Scientist: The target is the molybdopterin dinucleotide-binding domain-containing protein from Archaeoglobi: MFRLTKLLKFEAFIVVARHSEQEKAVIYLNPEFAKKTGIKEGDVVSVTKDERKVNFRVKILDTAPENGGLIPNSIFASYLTDFENFKSFKAYLEIAEGEESKAEDIIKIIMDRK

The starting nanobody, numbered sequentially rather than by an antibody scheme, is: EVQLLESGGGEVQPGGSLRLSCAASGSTSNFDLSSWYRQAPGKQREWVSTILRSGQKIYAESVKGRFTISRDNAKNTLYLQMSSLRAEDTAVYYCARLGLIRGGGPQWLTYWGQGTLVTVKP

Predicted structure:
């Protein structure tokens, strides 16, 4: 199914917060943000901060920031913020093909840096 | 400059246990991410386990329940407790730790040890 959303890149406000899910790459989008962008629960989105990119499975959370979403404190959040411990940041989201990122793949990217 | 030195390798029977150590020396004692890797003869190096600054521990599926990663920040030492060892665990084990250079801007340096051999006898 063709979706115009797949052609677009969305700026989002992301909060990094404590959450029960820490091992899987999950992003919780605000329902209004999801509605405006056409991003749906179950989609995989690529979240890009500067040059760092992680793929997340989308879930919906009413208490997430209205202009974006929430990522659990995790290796995924640490990589995106370059371990700078930001509690919030702006990022670009776009629908991605394939699976959400795995922790071991992110760790490999981090550890293979020069 | 940080230097990593692994120790604790050796020969062990199947089902046995070993504890690997990785002592860090040099100018930084703060590591954001610390990992063990291993490389069996003729194979590519494979990730084994990681401990984050937060204390979160992550394991490769092949070692879950058998290996425990830990660290002692006061001694600047990373550990890998290996139990229920199998022939397929035979490999050179490498310590790898990631740290930022203090005051030098956003530079990530991954430090590697030279490895310690673990042999699980058939």
């Amino acid at each position: 199914m063709f979706r115009l959303t797949k052609l677009l890149k969305f700026e989002a406000f992301i909060v990094v917060a404590r959450h029960s899910e820490q091992e899987k790459a999950v992003i919780y989008l605000n329902p209004e943000f999801a509605k405006k962008t056409g991003i749906k629960e179950g989609d995989v989105v690529s979240v890009t901060k500067d040059e760092r990119k992680v793929n997340f499975r989308v879930k919906i959370l009413d208490t997430a920031p209205e202009n974006g979403g929430l990522i659990p404190n995790s290796i995924f959040a640490s990589y995106l913020t370059d371990f700078e411990n930001f509690k919030s940041f702006k990022a670009y989201l776009e629908i991605a093909e394939g699976e959400e990122s795995k922790a071991e793949d992110i760790i490999k990217i981090i550890m293979d840096r020069k | 400059e940080v230097q990593l030195l692994e120790s604790g390798g050796g020969e062990v029977q199947p089902g046995g246990s070993l504890r690997l150590s990785c002592a860090a020396s040099g100018s930084t004692s703060n590591f954001d991410l610390s990992s063990w890797y291993r490389q069996a003869p003729g194979k590519q190096r494979e990730w084994v386990s990681t401990i984050l600054r937060s204390g979160q521990k992550i394991y490769a599926e092949s070692v879950k329940g058998r290996f425990t990663i830990s660290r002692d920040n006061a001694k600047n030492t990373l550990y890998l407790q290996m139990s229920s060892l199998r022939a397929e665990d035979t490999a050179v084990y490498y310590c790898a730790r990631l740290g930022l250079i203090r005051g030098g801007g956003p530079q990530w340096l991954t430090y590697w040890g030279q490895g310690t051999l673990v042999t699980v006898k058939p």

Colleague: Every structure and every effect on binding here comes from computation, not experiment.

Scientist: With the starting design as the baseline, is Q56N/A96D an upgrade for binding?

Colleague: No, it's a predicted downgrade. The binder's Q56, in CDR2, only grazes target Q22 and E23, and its A96, in CDR3, grazes target M111. The mutant has no dependable bound structure, and those faint contacts leave the loss unexplained.

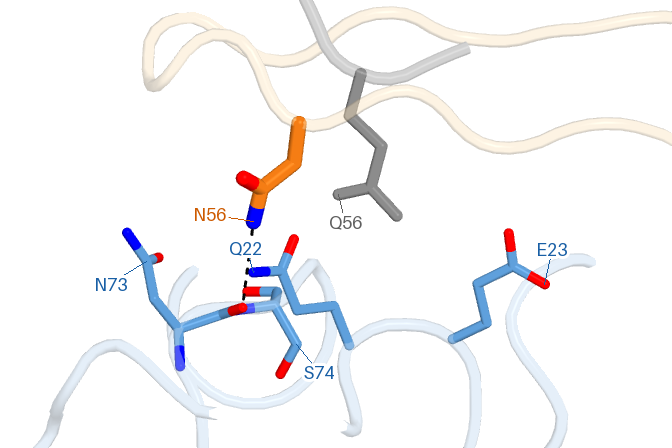
Q56N is shown with the old side chain in gray, the new one in orange, and target Q22, E23, N73 and S74 in blue. In every panel, a dashed line is a polar contact in that particular model; the text counts only contacts that most of the models share.

Scientist: Does L52F/T110I undermine what the baseline does well?

Colleague: Yes, it undermines predicted binding. The binder's L52, in CDR2, rests against target I75, while its T110, in CDR3, packs against target M111 and hydrogen-bonds to that residue's backbone. Isoleucine has no hydroxyl to offer, but the mutant can't be placed reliably, and either substitution could be responsible.

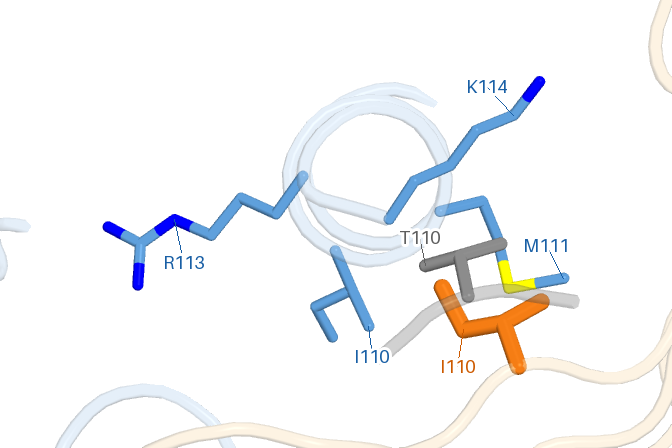
T110I is shown with target I110, M111, R113 and K114.

Scientist: What is the net effect of T50M on binding?

Colleague: A predicted net loss. The binder's T50, in CDR2, sits against I107 on a target helix, and with methionine no convincing bound arrangement emerges. I infer that the longer side chain is hard to accommodate there.

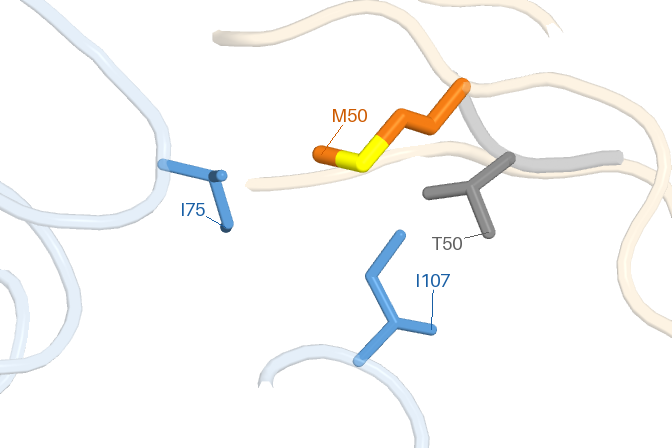
T50M is shown with target I75 and I107.

Scientist: Could G103S/W108F cost the binder some of its grip?

Colleague: No, the modelled grip stays about as before, and the baseline stands. In CDR3, binder position 103 makes no consistent contact either way. F108 keeps tryptophan's packing against target F83 and R113 and adds target I110, but lacks the ring NH to bond with target D82. The binder's T110 also loses its hydrogen bond, so the new packing may be offsetting polar losses.

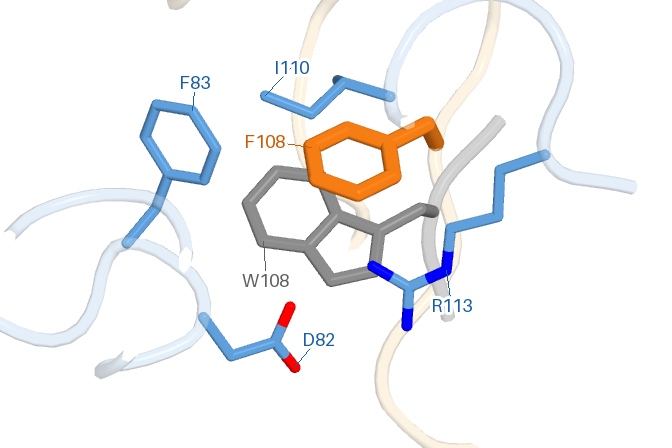
W108F is shown with target D82, F83, I110 and R113.

Scientist: Is I58D an upgrade over the baseline?

Colleague: No, it's a large predicted downgrade. The binder's I58, in CDR2, lies against A103 on a target helix, whereas the mutant finds no credible placement. Burying a carboxylate against that nonpolar surface probably costs too much, since it must shed water.

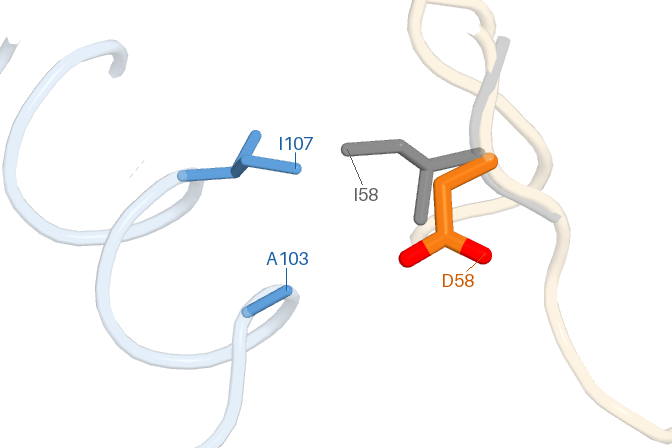
I58D is laid onto the earlier design's pose, beside target A103 and I107.

Scientist: Does L98I undermine the baseline's binding?

Colleague: No, it's predicted to keep pace, though it isn't carried forward. This CDR3 residue still meets target M111 and now reaches target I110. The binder's Y37 gains contact with target M111, and its W108 with target I110, but its T110 loses the backbone hydrogen bond. More contacts needn't mean a better design.

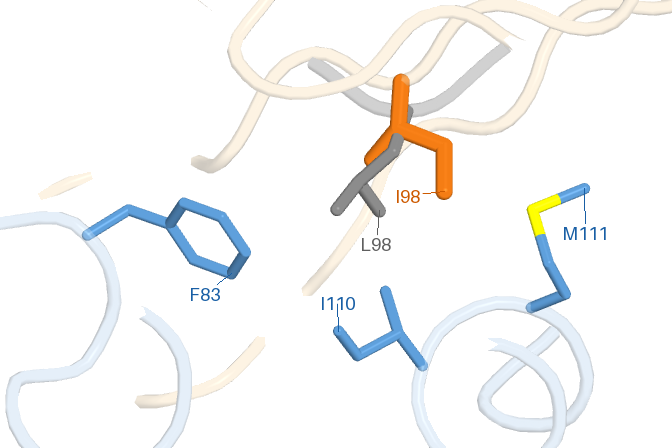
L98I is shown with target F83, I110 and M111.

Scientist: What is the net effect of L33Q/Q56V?

Colleague: A large net loss in computed binding. The binder's L33, in CDR1, nestles among target F83, I110 and M111, while its Q56 only skims the target. The mutant has no trustworthy pose. I suspect the polar amide in that hydrophobic cluster, though the pair doesn't isolate it.

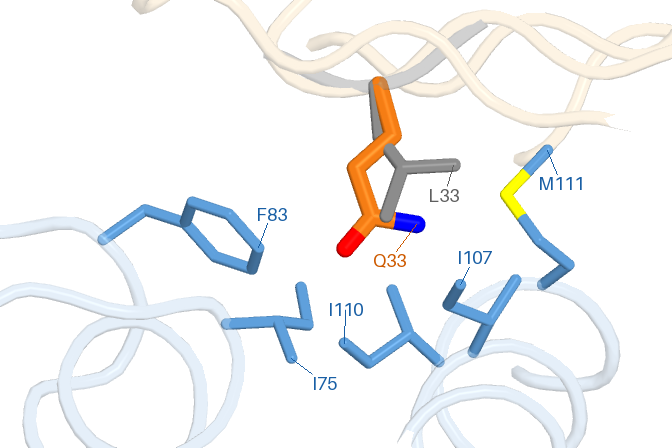
L33Q is laid onto the earlier design's pose, among target I75, F83, I107, I110 and M111.

Scientist: Could L33I loosen the binder's grip?

Colleague: No, the predicted grip is about the same, and the baseline keeps leucine. Isoleucine contacts the same target residues, F83, I110 and M111. That suggests the patch tolerates different branching when size and hydrophobicity are preserved.

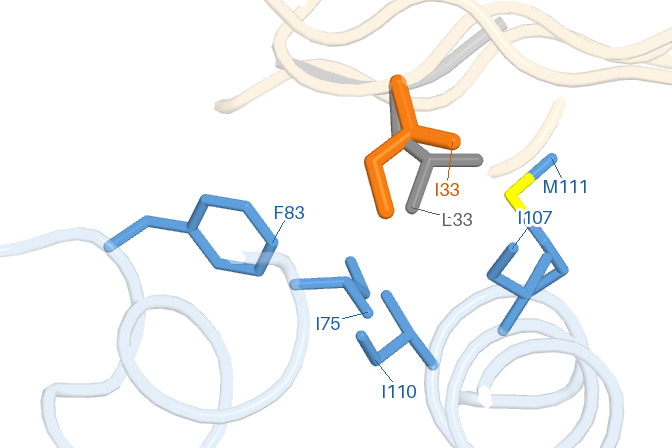
L33I is shown with target I75, F83, I107, I110 and M111.

Scientist: Is L52D/T110F an upgrade?

Colleague: No, it's a steep predicted downgrade, with no reliable complex. A charge replaces the binder leucine that covers target I75, and a bulky ring replaces the threonine bonded to target M111's backbone. Either is a plausible cause, and their effects can't be separated.

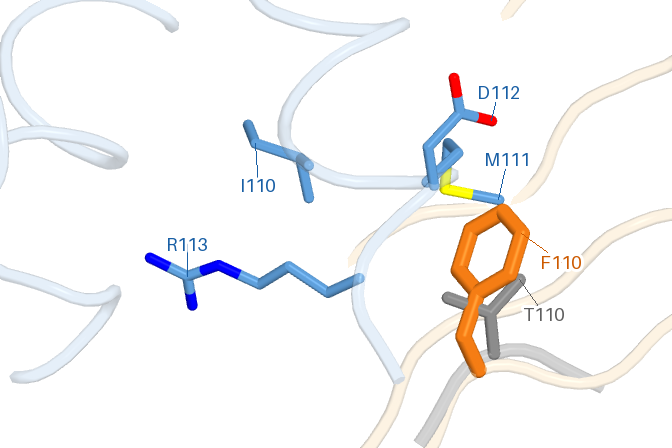
T110F is laid onto the earlier design's pose, near target I110, M111, D112 and R113.

Scientist: Does D32N undermine what the baseline already does?

Colleague: No, it builds on it in the predictions and becomes the new baseline. This CDR1 residue packs against target F83 before and after, so the contacts alone don't explain the gain. A neutral amide may sit more comfortably beside that aromatic ring than a similarly sized carboxylate.

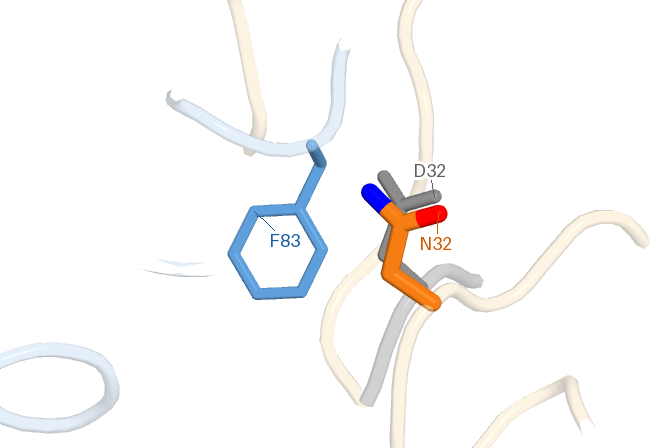
D32N is shown with target F83.

Scientist: What is the net effect of adding I58W?

Colleague: A net loss in predicted binding. In this baseline, the binder's I58 touches target I75 and A103. Tryptophan keeps both and spreads onto target Q22, E23, S74 and F76, while the binder's Q56 switches its hydrogen bond from the backbone of target Q22 to that of N73. The broader footprint may come with crowding.

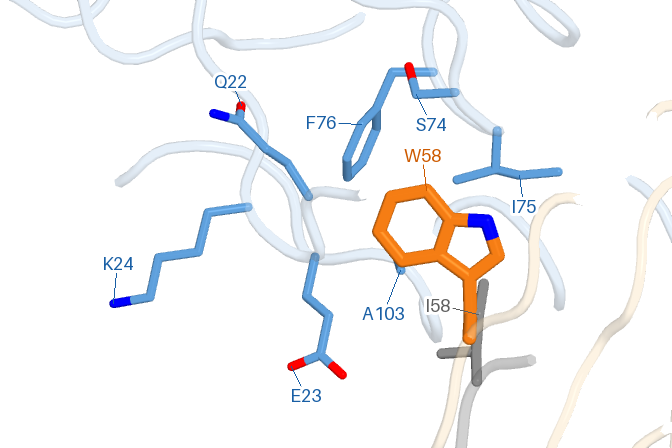
I58W is shown with target Q22, E23, K24, S74, I75, F76 and A103.

Scientist: Could A96V/L98D cost the binder some grip?

Colleague: Yes, the modelled grip loosens. The binder's V96 settles against target M111, which alanine only grazed. Its L98 touches target F83 in this baseline, whereas D98 lies against target M111. The binder's L33 and W108 pick up F83, and its T110 stops packing against M111. A charge on this hydrophobic patch is the likelier culprit, though valine can't be excluded.

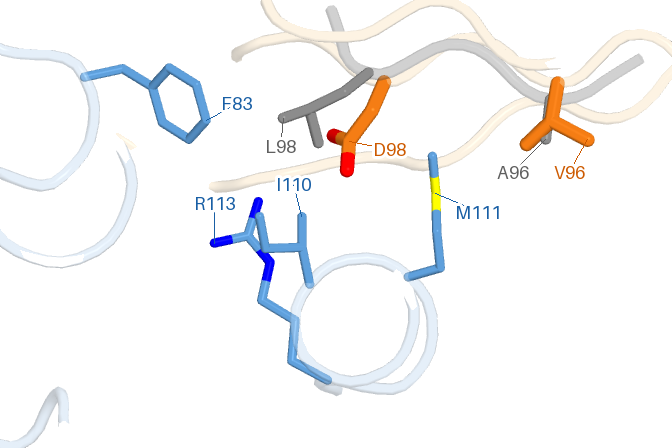
L98D and A96V are shown with target F83, I110, M111 and R113.

Scientist: Is T50W an upgrade over the baseline?

Colleague: No, it's a severe downgrade in the predictions. The binder's compact T50 fits against target I107, but with tryptophan no dependable complex emerges. Taken with the milder loss from methionine, this suggests that space beside the helix is limited.

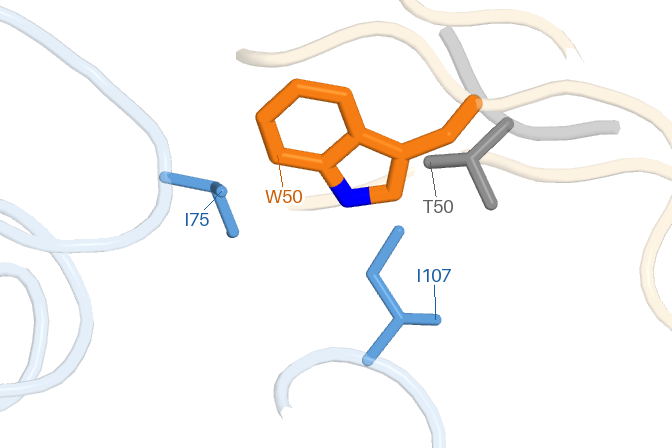
T50W is shown with target I75 and I107.

Scientist: Does Q56Y/R97L undermine what the baseline does well?

Colleague: Yes, it undermines computed binding. The binder's Y56 packs against target Q22 and bonds to the backbone of target E23 instead of Q22. Binder position 97, in CDR3, only brushes target M111 either way. The binder's L52 cedes target I75 to its L33, and both L33 and W108 gain target F83. This reshuffling reveals no clear cause.

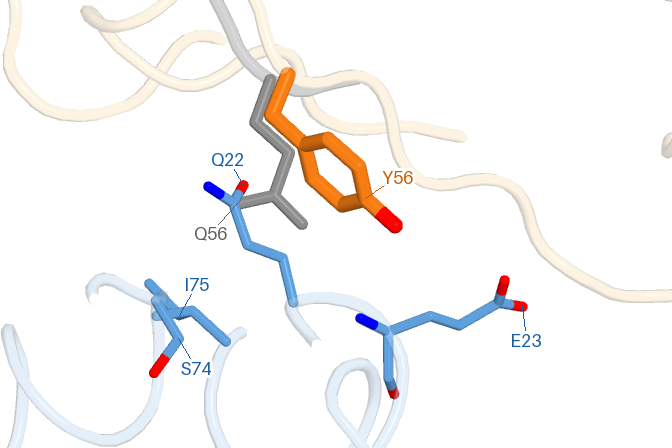
Q56Y is shown with target Q22, E23, S74 and I75.

Scientist: What is the net effect of I58Y on binding?

Colleague: A predicted net gain, so it joins D32N in the baseline. Tyrosine keeps isoleucine's packing against target I75 and A103 and adds hydrogen bonds to the backbones of target Q22 and I75. The binder's Q56 trades its bond to target Q22's backbone for bonds to that residue's side chain and target N73's backbone, and its W108 gains target F83. Tyrosine may succeed where tryptophan doesn't because its smaller ring covers the nonpolar surface while delivering a hydroxyl to the backbone beyond.

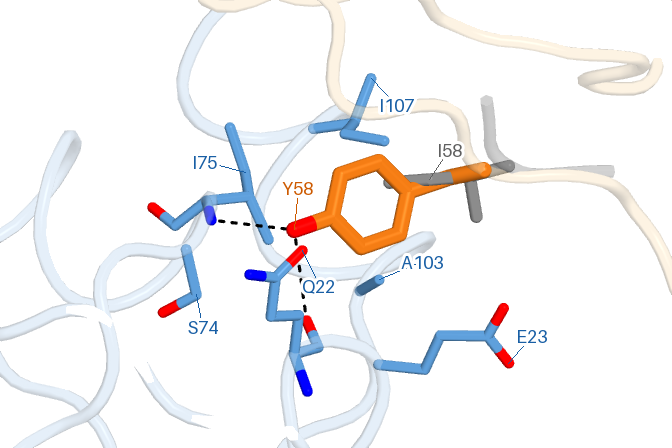
I58Y is shown with target Q22, E23, S74, I75, A103 and I107.

Scientist: Could Q56L/T110S cost the binder some of its grip?

Colleague: No, the grip is predicted to tighten, and both substitutions enter the baseline. The binder's L56 gives up glutamine's hydrogen bonds, stays against target Q22 and reaches target S74. Its S110 still touches target M111 but loses the backbone bond, while its W108 gains a hydrogen bond to target D82. Perhaps the lost bonds add little because water competes for the same groups, but neither substitution can be credited alone.

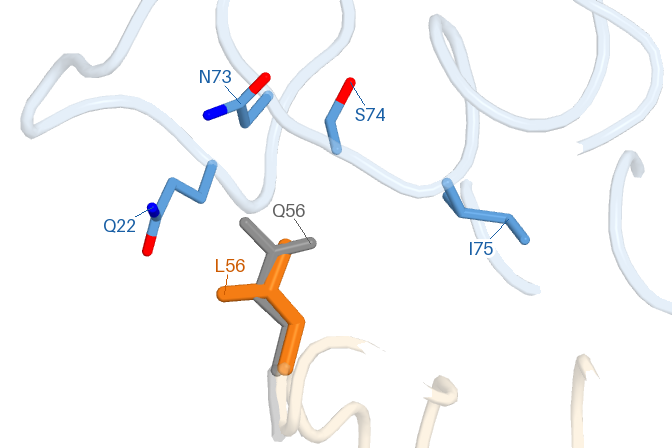
Q56L is shown with target Q22, N73, S74 and I75.

Scientist: Is L33N/T50L an upgrade?

Colleague: No, it's a large predicted downgrade, and the binder shifts on the target. Its L33 rests against target I110, whereas N33 merely skims target F83. Its L50 keeps target I107 and adds I75. The binder's Y37 and P106 gain target M111 and F83 respectively, but its N32 and W108 both leave F83, and W108 loses its bond to target D82. Polarity at 33 and extra bulk at 50 could each contribute.

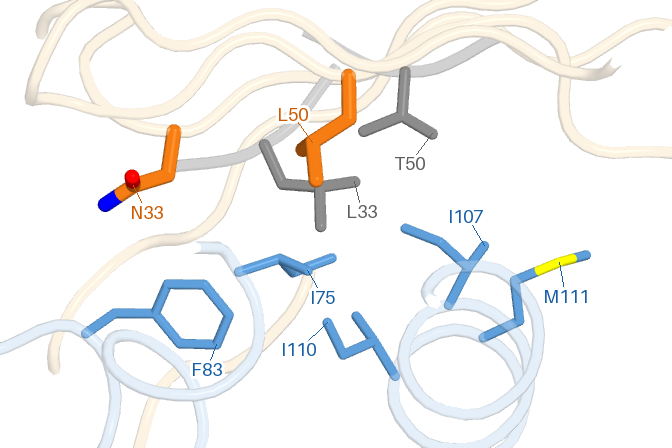
L33N and T50L are shown with target I75, F83, I107, I110 and M111.

Scientist: Does Y58N undermine the baseline's binding?

Colleague: Yes, it sharply undermines predicted binding. Asparagine only brushes target E23, I75 and A103, losing tyrosine's packing and backbone hydrogen bonds. The binder's W108 also lets go of target D82 and F83, although its L33 gains target I107 and its L56 gains target N73. An amide can hydrogen-bond, but this one appears too short to reach the same partners or cover the nonpolar surface.

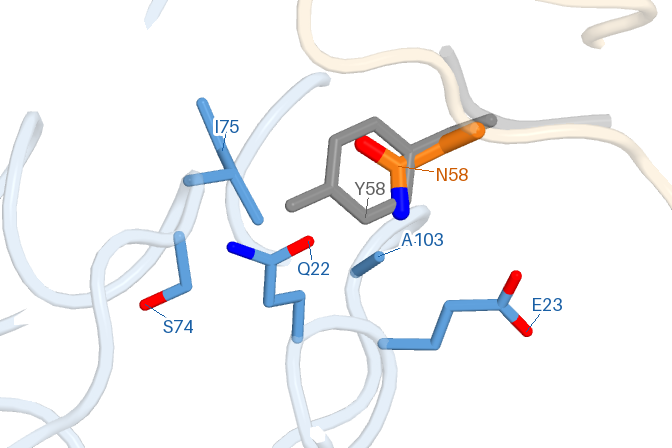
Y58N is shown with target Q22, E23, S74, I75 and A103.

Scientist: Which design comes out best overall?

Colleague: The D32N/Q56L/I58Y/T110S mutant, which is predicted to bind far better than the start and has a confidently modelled interface. Its sequence is: EVQLLESGGGEVQPGGSLRLSCAASGSTSNFNLSSWYRQAPGKQREWVSTILRSGLKYYAESVKGRFTISRDNAKNTLYLQMSSLRAEDTAVYYCARLGLIRGGGPQWLSYWGQGTLVTVKP

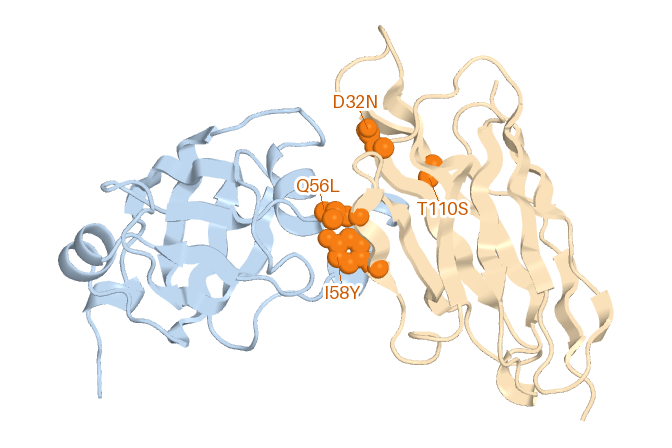
The whole final complex is shown with the target in pale blue, the binder in pale orange, and the side chains that differ from the start as orange spheres.

Scientist: So what does this target want from a binder?

Colleague: The predictions favor close, mostly nonpolar cover over target I75, F83, I107, I110 and M111. In the final binder, L33 and L98 meet target I110, L98 also meets target F83, and L52 covers target I75. The framework contributes too, with W47 against target E104 and I107, W112 against target M111, and K64 in a salt bridge with target E23.

At binder position 58 they favor tyrosine, which combines packing with hydrogen bonds to the target backbone. They prefer neutral asparagine to aspartate at 32 and compact threonine at 50, and they accept leucine or isoleucine at 33 and 98. An aromatic ring at 108 serves target F83 and R113, with tryptophan also bonding to target D82. Leucine at 56 and serine at 110 are favored as a pair.

They argue against enlarging binder position 50, and against short polar residues or tryptophan at 58. Amides at 33, aspartate at 52 or 98, and larger hydrophobic residues at 110 also look worth avoiding, though that evidence comes only from double mutants.